# Substitutions in a minibinder against an acyl-CoA dehydrogenase/oxidase domain

Our target is a bacterial acyl-CoA dehydrogenase/oxidase C-terminal domain-containing protein.

Target sequence: MDRTRELGWLVFDGTPGVRLGGAEAVEAFIDLGSTAYAAEMLGAAAEMLDASVEYAGERVQFDRPIGSFQAVKHRCADMLVDVEGMRSAVYYASWAISASDADASIAASTAKIWCSDASKRVMASALQVHGGIGFTWESDVHLYLKRSQLDEVSFGDASWHRSRLARLLRPRIEAGESVI

Starting binder: DEEKLVKKISKELDKFMKPIVGFYVPRLKKIEASGDDEDVEAEKAELAKKVAKRFKKFFKKLTKELAKEFN

Modelled complex:
Amino acid sequence: MDRTRELGWLVFDGTPGVRLGGAEAVEAFIDLGSTAYAAEMLGAAAEMLDASVEYAGERVQFDRPIGSFQAVKHRCADMLVDVEGMRSAVYYASWAISASDADASIAASTAKIWCSDASKRVMASALQVHGGIGFTWESDVHLYLKRSQLDEVSFGDASWHRSRLARLLRPRIEAGESVI
Amino acid sequence: DEEKLVKKISKELDKFMKPIVGFYVPRLKKIEASGDDEDVEAEKAELAKKVAKRFKKFFKKLTKELAKEFN
């Protein structure tokens, strides 16, 4: 980890490709950064899902684990759909960047949009599952929430990436019928 | 006009995410059940390619539909 970050820093600092490459290098940098932050949001959301499921299995209310109640089951199931949606979008972006695919920027913005929206829902649901102890016992839940909020606004927020995605797709929209 | 395009793209992306999860999750679980860490990672890489193909197909279809609506 630390050596990878140091090597990335040295290469970037010593190779002014962004400055020499112009707009393409800037877009590639945005793609890497936004995908990295999307992956961090995914990791935090996955951890909060796991913690919520574990807590729901351990916490007893009305003489049974709270995970046995349909409202809690449905909430955890919705969190799972969001987390796995995040994972699939991060897979797409990571693959597209590593393959130097023409759609890398589309994939990166897609991942940032979806992960930003889904992370908000997952973190809110995690707080709901933990209930009243979420604010006093779950300082870790609060830390993941704060980290995810920072990640959401880093390398463009969801609104910025929605606009970017529309701009990236517009040439294809204008050409789409004529190409066929 | 840009606001309408952004909203439509966002709506269609949300619709696509349920099918992609339905495709991805059962296949990932099957891969993880296979047991060997090196084989699992190779199979995950292949699944990622299949997921990427589905995203690319989605965007191709989306741009064709939007061309009808916004051109």
């Amino acid at each position: 980890m630390d050596r990878t970050r140091e090597l990335g820093w040295l290469v970037f600092d010593g190779t002014p490709g962004v400055r020499l490459g112009g707009a393409e290098a800037v877009e590639a940098f945005i793609d890497l950064g936004s995908t990295a932050y999307a992956a961090e949001m995914l990791g935090a959301a996955a951890e909060m899902l796991d913690a919520s499921v574990e807590y729901a299995g351990e916490r007893v209310q009305f003489d049974r684990p709270i995970g046995s109640f349909q409202a809690v089951k449905h909430r955890c199931a919705d969190m799972l759909v969001d987390v796995e949606g995040m994972r699939s979008a991060v897979y797409y972006a990571s693959w597209a960047i590593s393959a130097s695919d023409a759609d890398a920027s589309i994939a990166a913005s897609t991942a940032k949009i979806w992960c930003s929206d889904a992370s908000k829902r997952v973190m809110a649901s995690a707080l709901q599952v933990h209930g009243g102890i979420g604010f006093t016992w779950e300082s870790d839940v609060h830390l993941y929430l704060k980290r995810s909020q920072l990640d959401e606004v880093s390398f463009g927020d969801a609104s910025w990436h929605r606009s970017r995605l529309a701009r990236l797709l517009r040439p294809r929209i204008e050409a789409g019928e004529s190409v066929i | 006009d840009e606001e309408k395009l952004v909203k439509k793209i966002s709506k269609e992306l949300d619709k696509f995410m349920k099918p992609i999860v339905g495709f991805y999750v059962p296949r990932l679980k099957k891969i993880e059940a296979s047991g060997d860490d090196e084989d699992v990672e190779a199979e995950k890489a292949e699944l990622a390619k299949k997921v990427a193909k589905r995203f690319k197909k989605f965007f191709k279809k989306l741009t064709k539909e939007l061309a009808k609506e916004f051109n």

Every structure and every effect on binding here comes from computation, so treat them as plausible estimates and not as measurements.

## I20→S and A67→I

We begin with I20→S and A67→I in the binder, and predicted binding is weaker. In the binder's first helix, I20 only grazes target S88, and serine finds no lasting partner. In the second helix, I67 keeps alanine's contact with target I173 and adds G176, but binder T63 loses target L169 and I173. Perhaps the branched side chain displaces this end of the helix. The starting design remains the parent, the best design so far, on which the next candidate is built.

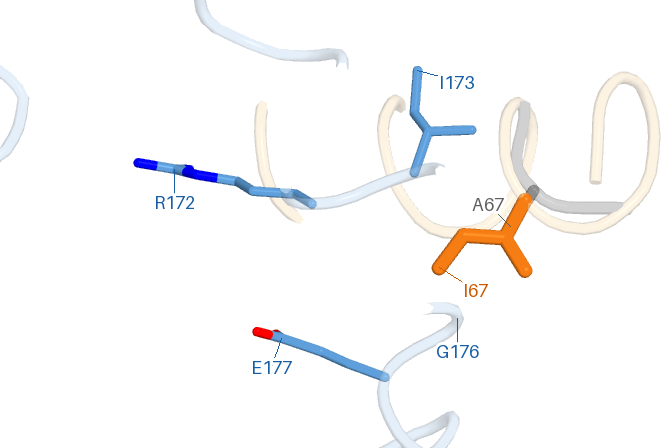
A67→I near target R172, I173, G176 and E177, with the old side chain in gray, the new one in orange and target residues in blue. Each close-up shows one of several predicted models, with close polar atoms joined by dashes; the text goes by what most predictions agree on, which may be fewer bonds.

## D14→S and A52→I

This pair is predicted to be beneficial. Position 14 brushes target W114 with either side chain, while I52 adds target Y91 to alanine's partners, Y92 and W95. Binder Y24 gains a hydrogen bond to target E84, though a few contacts elsewhere disappear. Isoleucine plausibly suits the aromatic patch, and removing a charge beside tryptophan could also help, but we cannot separate the two. Both substitutions carry forward into the new parent.

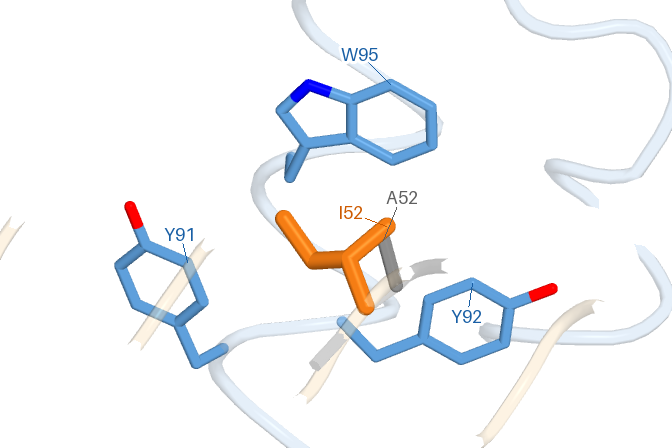
A52→I beside target Y91, Y92 and W95.

## Y24→L and L62→V

With these substitutions, predicted binding is much weaker. Binder Y24 lies against target E84 and hydrogen-bonds to it, whereas leucine only skims E84 and S88. Shortening L62 to valine removes a faint contact with target L169. Losing the broad ring at 24 seems the likelier cost, and we keep the parent.

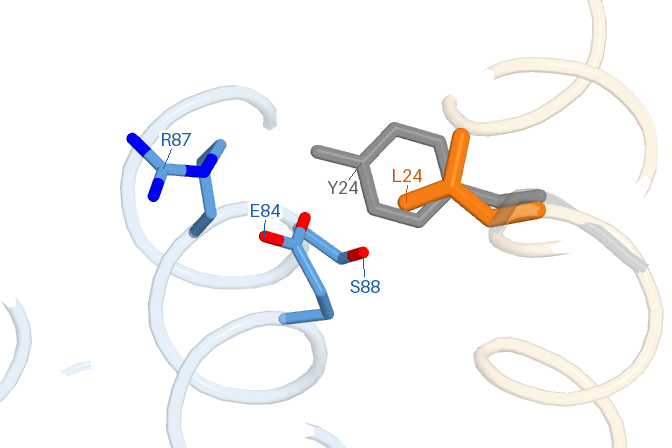
Y24→L with target E84, R87 and S88.

## K64→S and K68→I

Replacing these lysines is predicted to be neutral. Both sit late in the binder's second helix, and neither position engages the target consistently before or after, which probably explains the indifference. The parent stays.

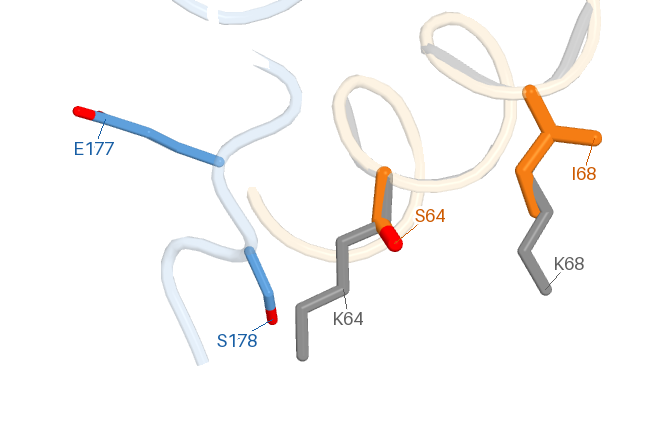
K64→S and K68→I, shown with target E177 and S178.

## L5→V and F55→Q

This candidate is predicted to be strongly deleterious, and it cannot be placed reliably on the target. In the parent, binder L5 rests against target A166 and I173, and F55 covers S88, A89 and Y92. Glutamine would put a polar amide where a large hydrophobic ring lies, a likely penalty, although we have no dependable new contacts to check. We discard both changes.

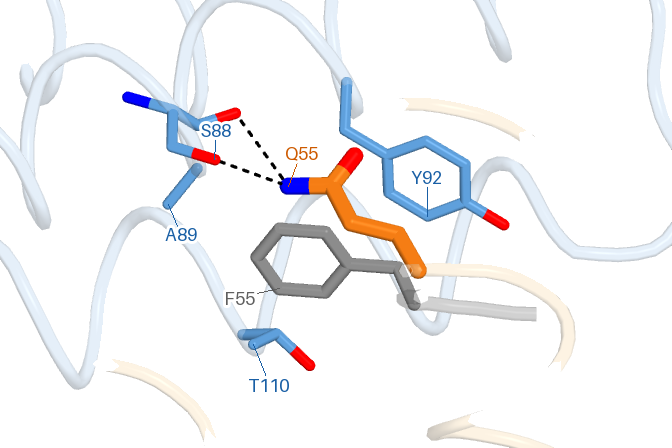
F55→Q among target S88, A89, Y92 and T110.

## L5→D and M17→F

Here predicted binding is essentially unchanged. Binder D5 trades leucine's hydrophobic contacts for a salt bridge with target R170, while binder E2 loses its own bridge to that arginine. F17 keeps methionine's partners, target G85 and W114, and reaches A89 and T110 too. Gains and losses may simply cancel, and the parent stands. Notice that leucine at 5 appears dispensable, which points more suspicion at F55→Q in the previous candidate.

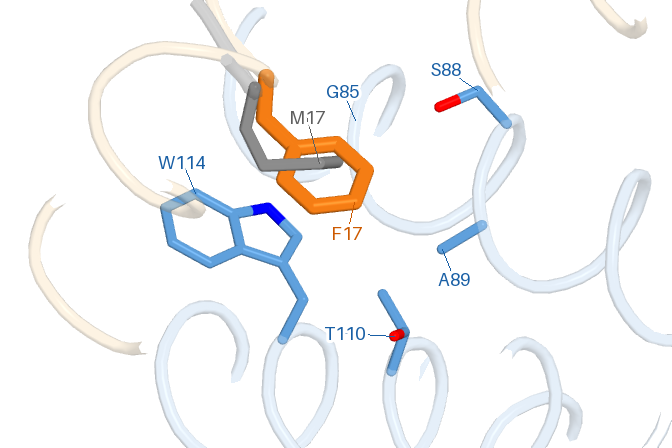
M17→F with target G85, S88, A89, T110 and W114.

## S10→W and L66→V

Predicted binding becomes far weaker with this pair. Binder S10 hardly reaches target R162, whereas tryptophan spreads across I113, W114, D117 and R162. V66 still meets target I173. However, the binder loses the E2 salt bridge to target R170, the L5 contact with I173 and the Y24 hydrogen bond to E84. We might infer that the bulky ring shifts the whole first helix. Neither substitution is kept.

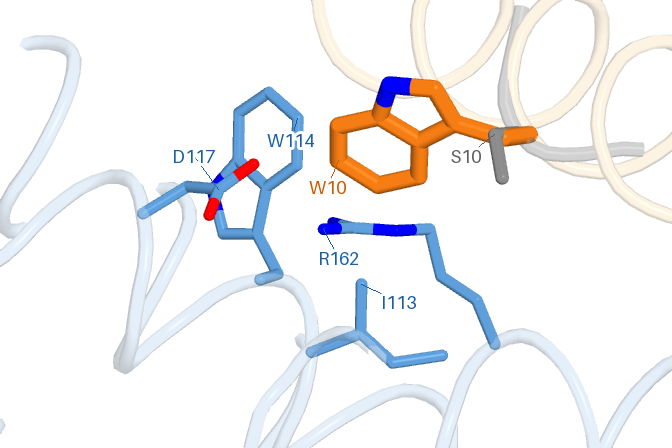
S10→W against target I113, W114, D117 and R162.

## I20→F and I52→Q

Together these are predicted to be highly deleterious. Binder F20 sits more firmly on target S88 than isoleucine does, but Q52 retains only W95, giving up Y91 and Y92. Binder K56 also loses its packing against target Y92, and Y24 its hydrogen bond. A polar amide is probably a poor match for the aromatic patch, though F20 may share the blame. The parent is unchanged.

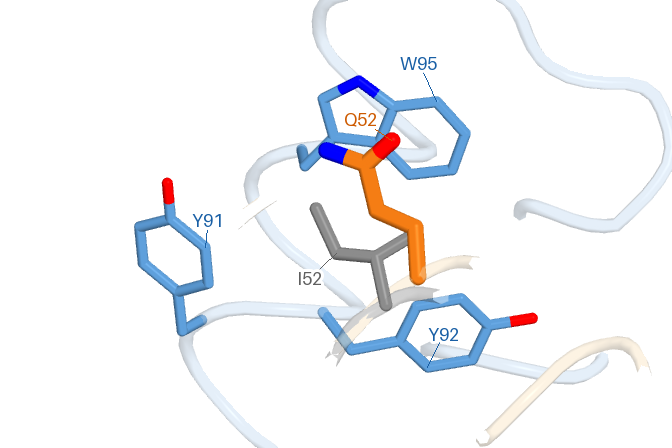
I52→Q beside target Y91, Y92 and W95.

## I9→Y and F55→L

Predicted binding is again much weaker, with no trustworthy arrangement of the complex. The parent's I9 nestles against target L165, A166 and L169, where tyrosine may be too large. Leucine at 55 stays hydrophobic but lacks the flat ring that meets target Y92. Either could be responsible, and we drop both.

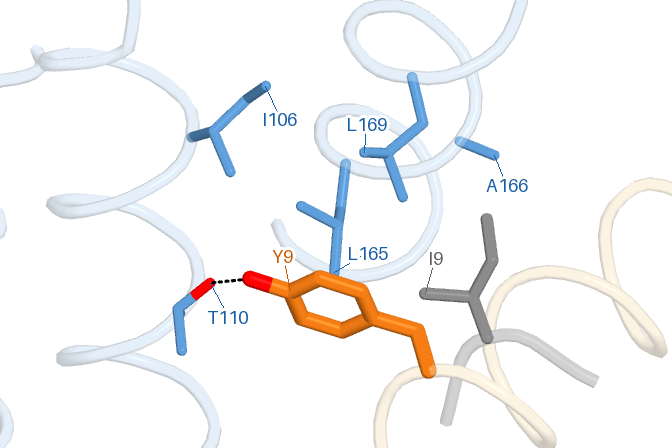
I9→Y near target I106, T110, L165, A166 and L169.

## S10→W and A67→Q

This combination is predicted to be deleterious. Binder W10 makes the same broad contacts as before, and Q67 adds hydrogen bonds to the backbone of target R172 and E177 while still touching I173. Yet binder Y24 loses its bond to target E84, I52 loses Y91, and T63 loses I173. Both enlargements at 67 have now coincided with that last loss, suggesting that local gains can unsettle neighbouring contacts. We stay with the parent.

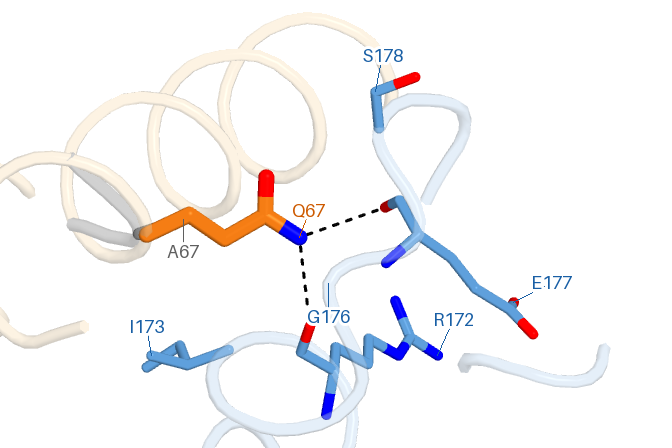
A67→Q with target R172, I173, G176, E177 and S178.

## V21→K and I52→K

With these lysines, predicted binding is far weaker and the binder's placement becomes uncertain. In the parent, V21 touches target V81 and E84, and I52 lies on the aromatic patch. Lysine at 21 could in principle pair with E84, but burying charge at either site is presumably costly. The candidate is set aside.

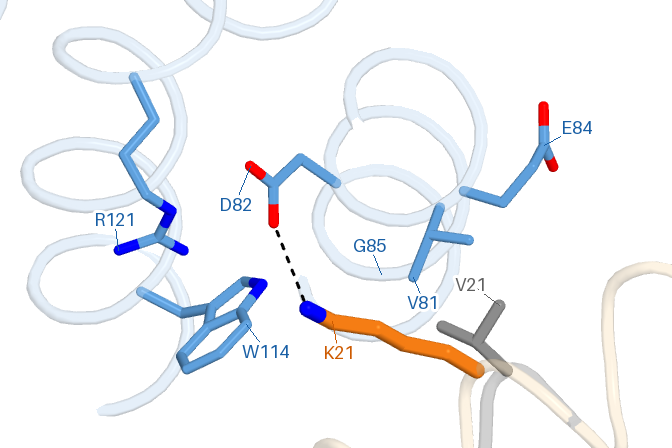
V21→K near target V81, D82, E84, G85 and W114.

## F59→L and L66→I

These conservative-looking substitutions are predicted to be strongly deleterious, leaving no credible docked structure. Binder F59 spans target I106, T110, L165 and L169, a hydrophobic hollow that leucine may underfill. Isoleucine at 66, facing target I173, branches close to the backbone, as valine does, and helices tend to dislike that. We cannot apportion the effect, and the parent remains.

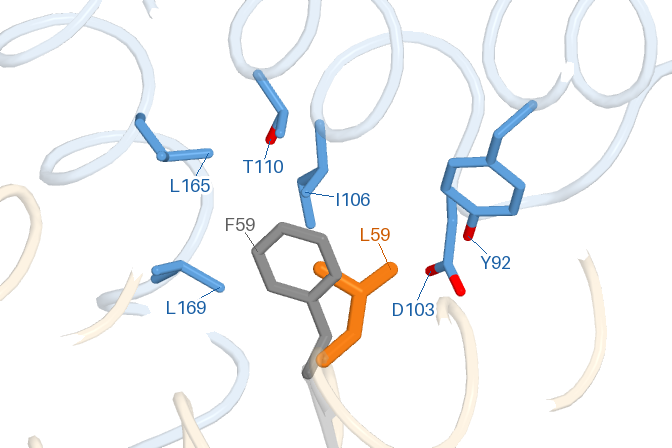
F59→L among target Y92, I106, T110, L165 and L169.

## I20→N and L66→W

The predicted effect of this pair is neutral. Binder N20 forms a hydrogen bond with target S88, while W66, despite its size, makes only glancing contact with I173. Binder A67 gains target E177, but the E2 salt bridge goes, as does the bond from binder N71 to the target's I173 backbone. Close packing at 66 therefore seems optional. Neither change carries forward.

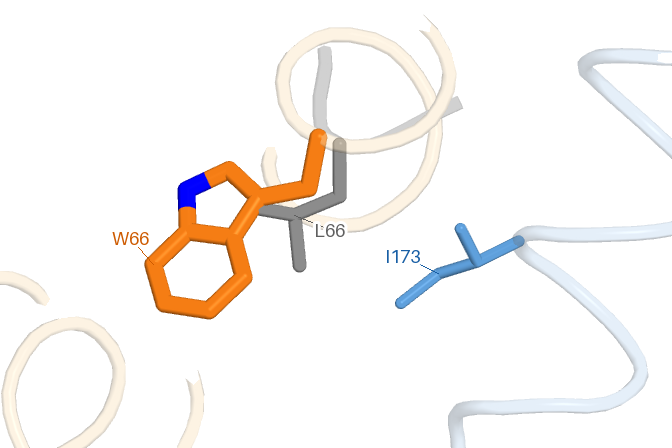
L66→W beside target I173.

## Y24→F and I52→A

Predicted binding is stronger for this candidate. Without the hydroxyl, binder F24 gives up target E84 and lies against R87, S88 and Y91. Position 52 returns to alanine, keeping target Y92 and W95 but releasing Y91. Binder S14, K49 and V51 gain contacts with target W114, W95 and S88 respectively, while F55 loses S88 and K56 loses W95.

So neither the E84 hydrogen bond nor isoleucine at 52 is required. The ring at 24 may take over Y91 as position 52 shrinks, although neither substitution is tested alone. This becomes the parent.

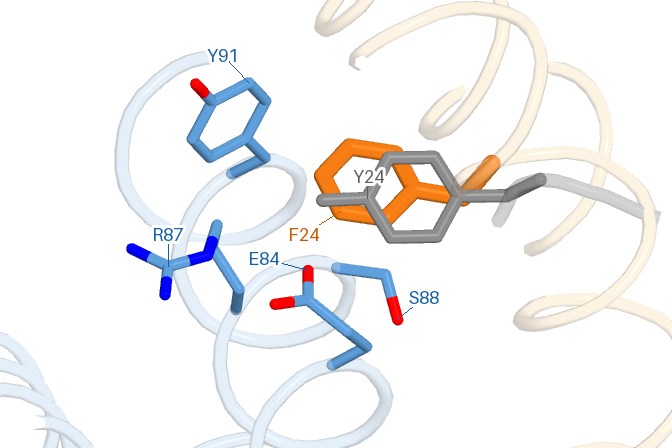
Y24→F with target E84, R87, S88 and Y91.

## E2→W and S10→T

These substitutions leave predicted binding about the same. Binder W2 lies across target S163, A166, R167 and R170, a surface that glutamate only skirts, and T10 settles against R162. Meanwhile binder L5 loses target A166 and S14 loses W114, which may offset the gains. We keep the parent.

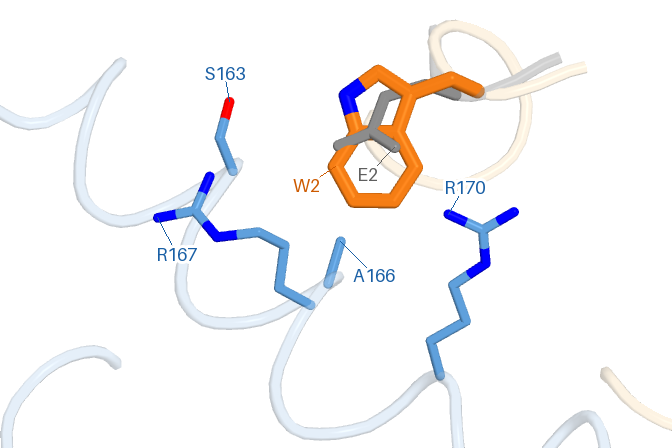
E2→W against target S163, A166, R167 and R170.

## I9→M and K56→P

This pair is predicted to be severely deleterious, and no reliable complex emerges. Methionine would replace the compact I9 against target L165, A166 and L169. Proline would remove binder K56's contact with target Y92 and its salt bridges to D101 and D103, and would probably kink the second helix. Proline is the stronger suspect, and both substitutions are rejected.

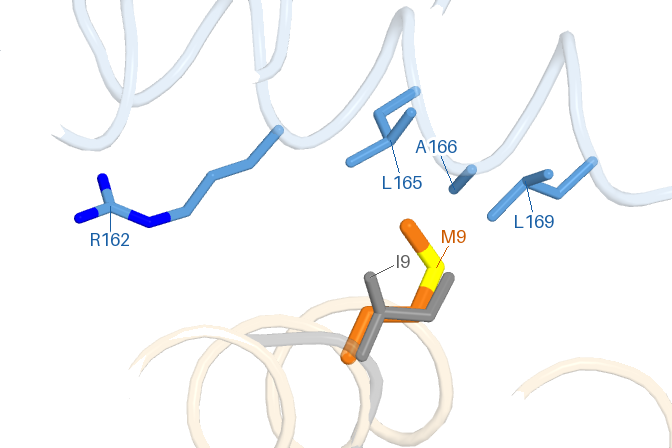
I9→M near target R162, L165, A166 and L169.

## What the target wants from a binder

The best design comes from the Y24→F and I52→A candidate. It differs from the start only by D14→S and Y24→F, yet its predicted binding is far stronger, with a confidently modelled interface.

Final binder: DEEKLVKKISKELSKFMKPIVGFFVPRLKKIEASGDDEDVEAEKAELAKKVAKRFKKFFKKLTKELAKEFN

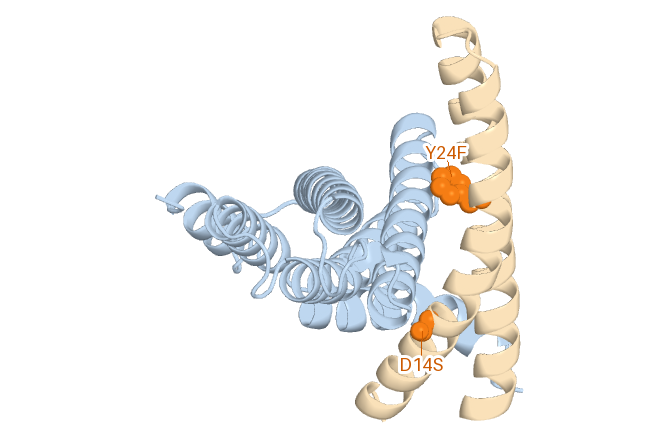
The whole final complex, with the target in pale blue, the binder in pale orange and the side chains that differ from the start as orange spheres.

Remember that substitutions come in pairs, so these preferences are inferences. The predictions favor a hydrophobic core: binder F55 against target A89, Y92 and T110, binder F59 in the hollow around I106, L165 and L169, and binder I9 beside L165, A166 and L169. Binder K56 complements this with salt bridges to target D101 and D103.

They also favor an aromatic ring at binder position 24, with phenylalanine meeting target R87, S88 and Y91, and nonpolar alanine or isoleucine at 52, against target Y92 and W95. The best design pairs F24 with A52, places a small uncharged serine at 14 beside target W114, and keeps V21 by target E84 and A67 by target I173. Binder positions 2, 5, 17, 64 and 68 accept some changes without a predicted gain.

The predictions argue against glutamine or lysine at 52, lysine at 21, leucine at 24, replacing either core phenylalanine, and proline within the second helix. Tryptophan at 10, valine or isoleucine at 66, and larger residues at 67 also appear only in candidates with weaker predicted binding. On this target, a bigger side chain seems worthwhile only if the rest of the interface stays seated.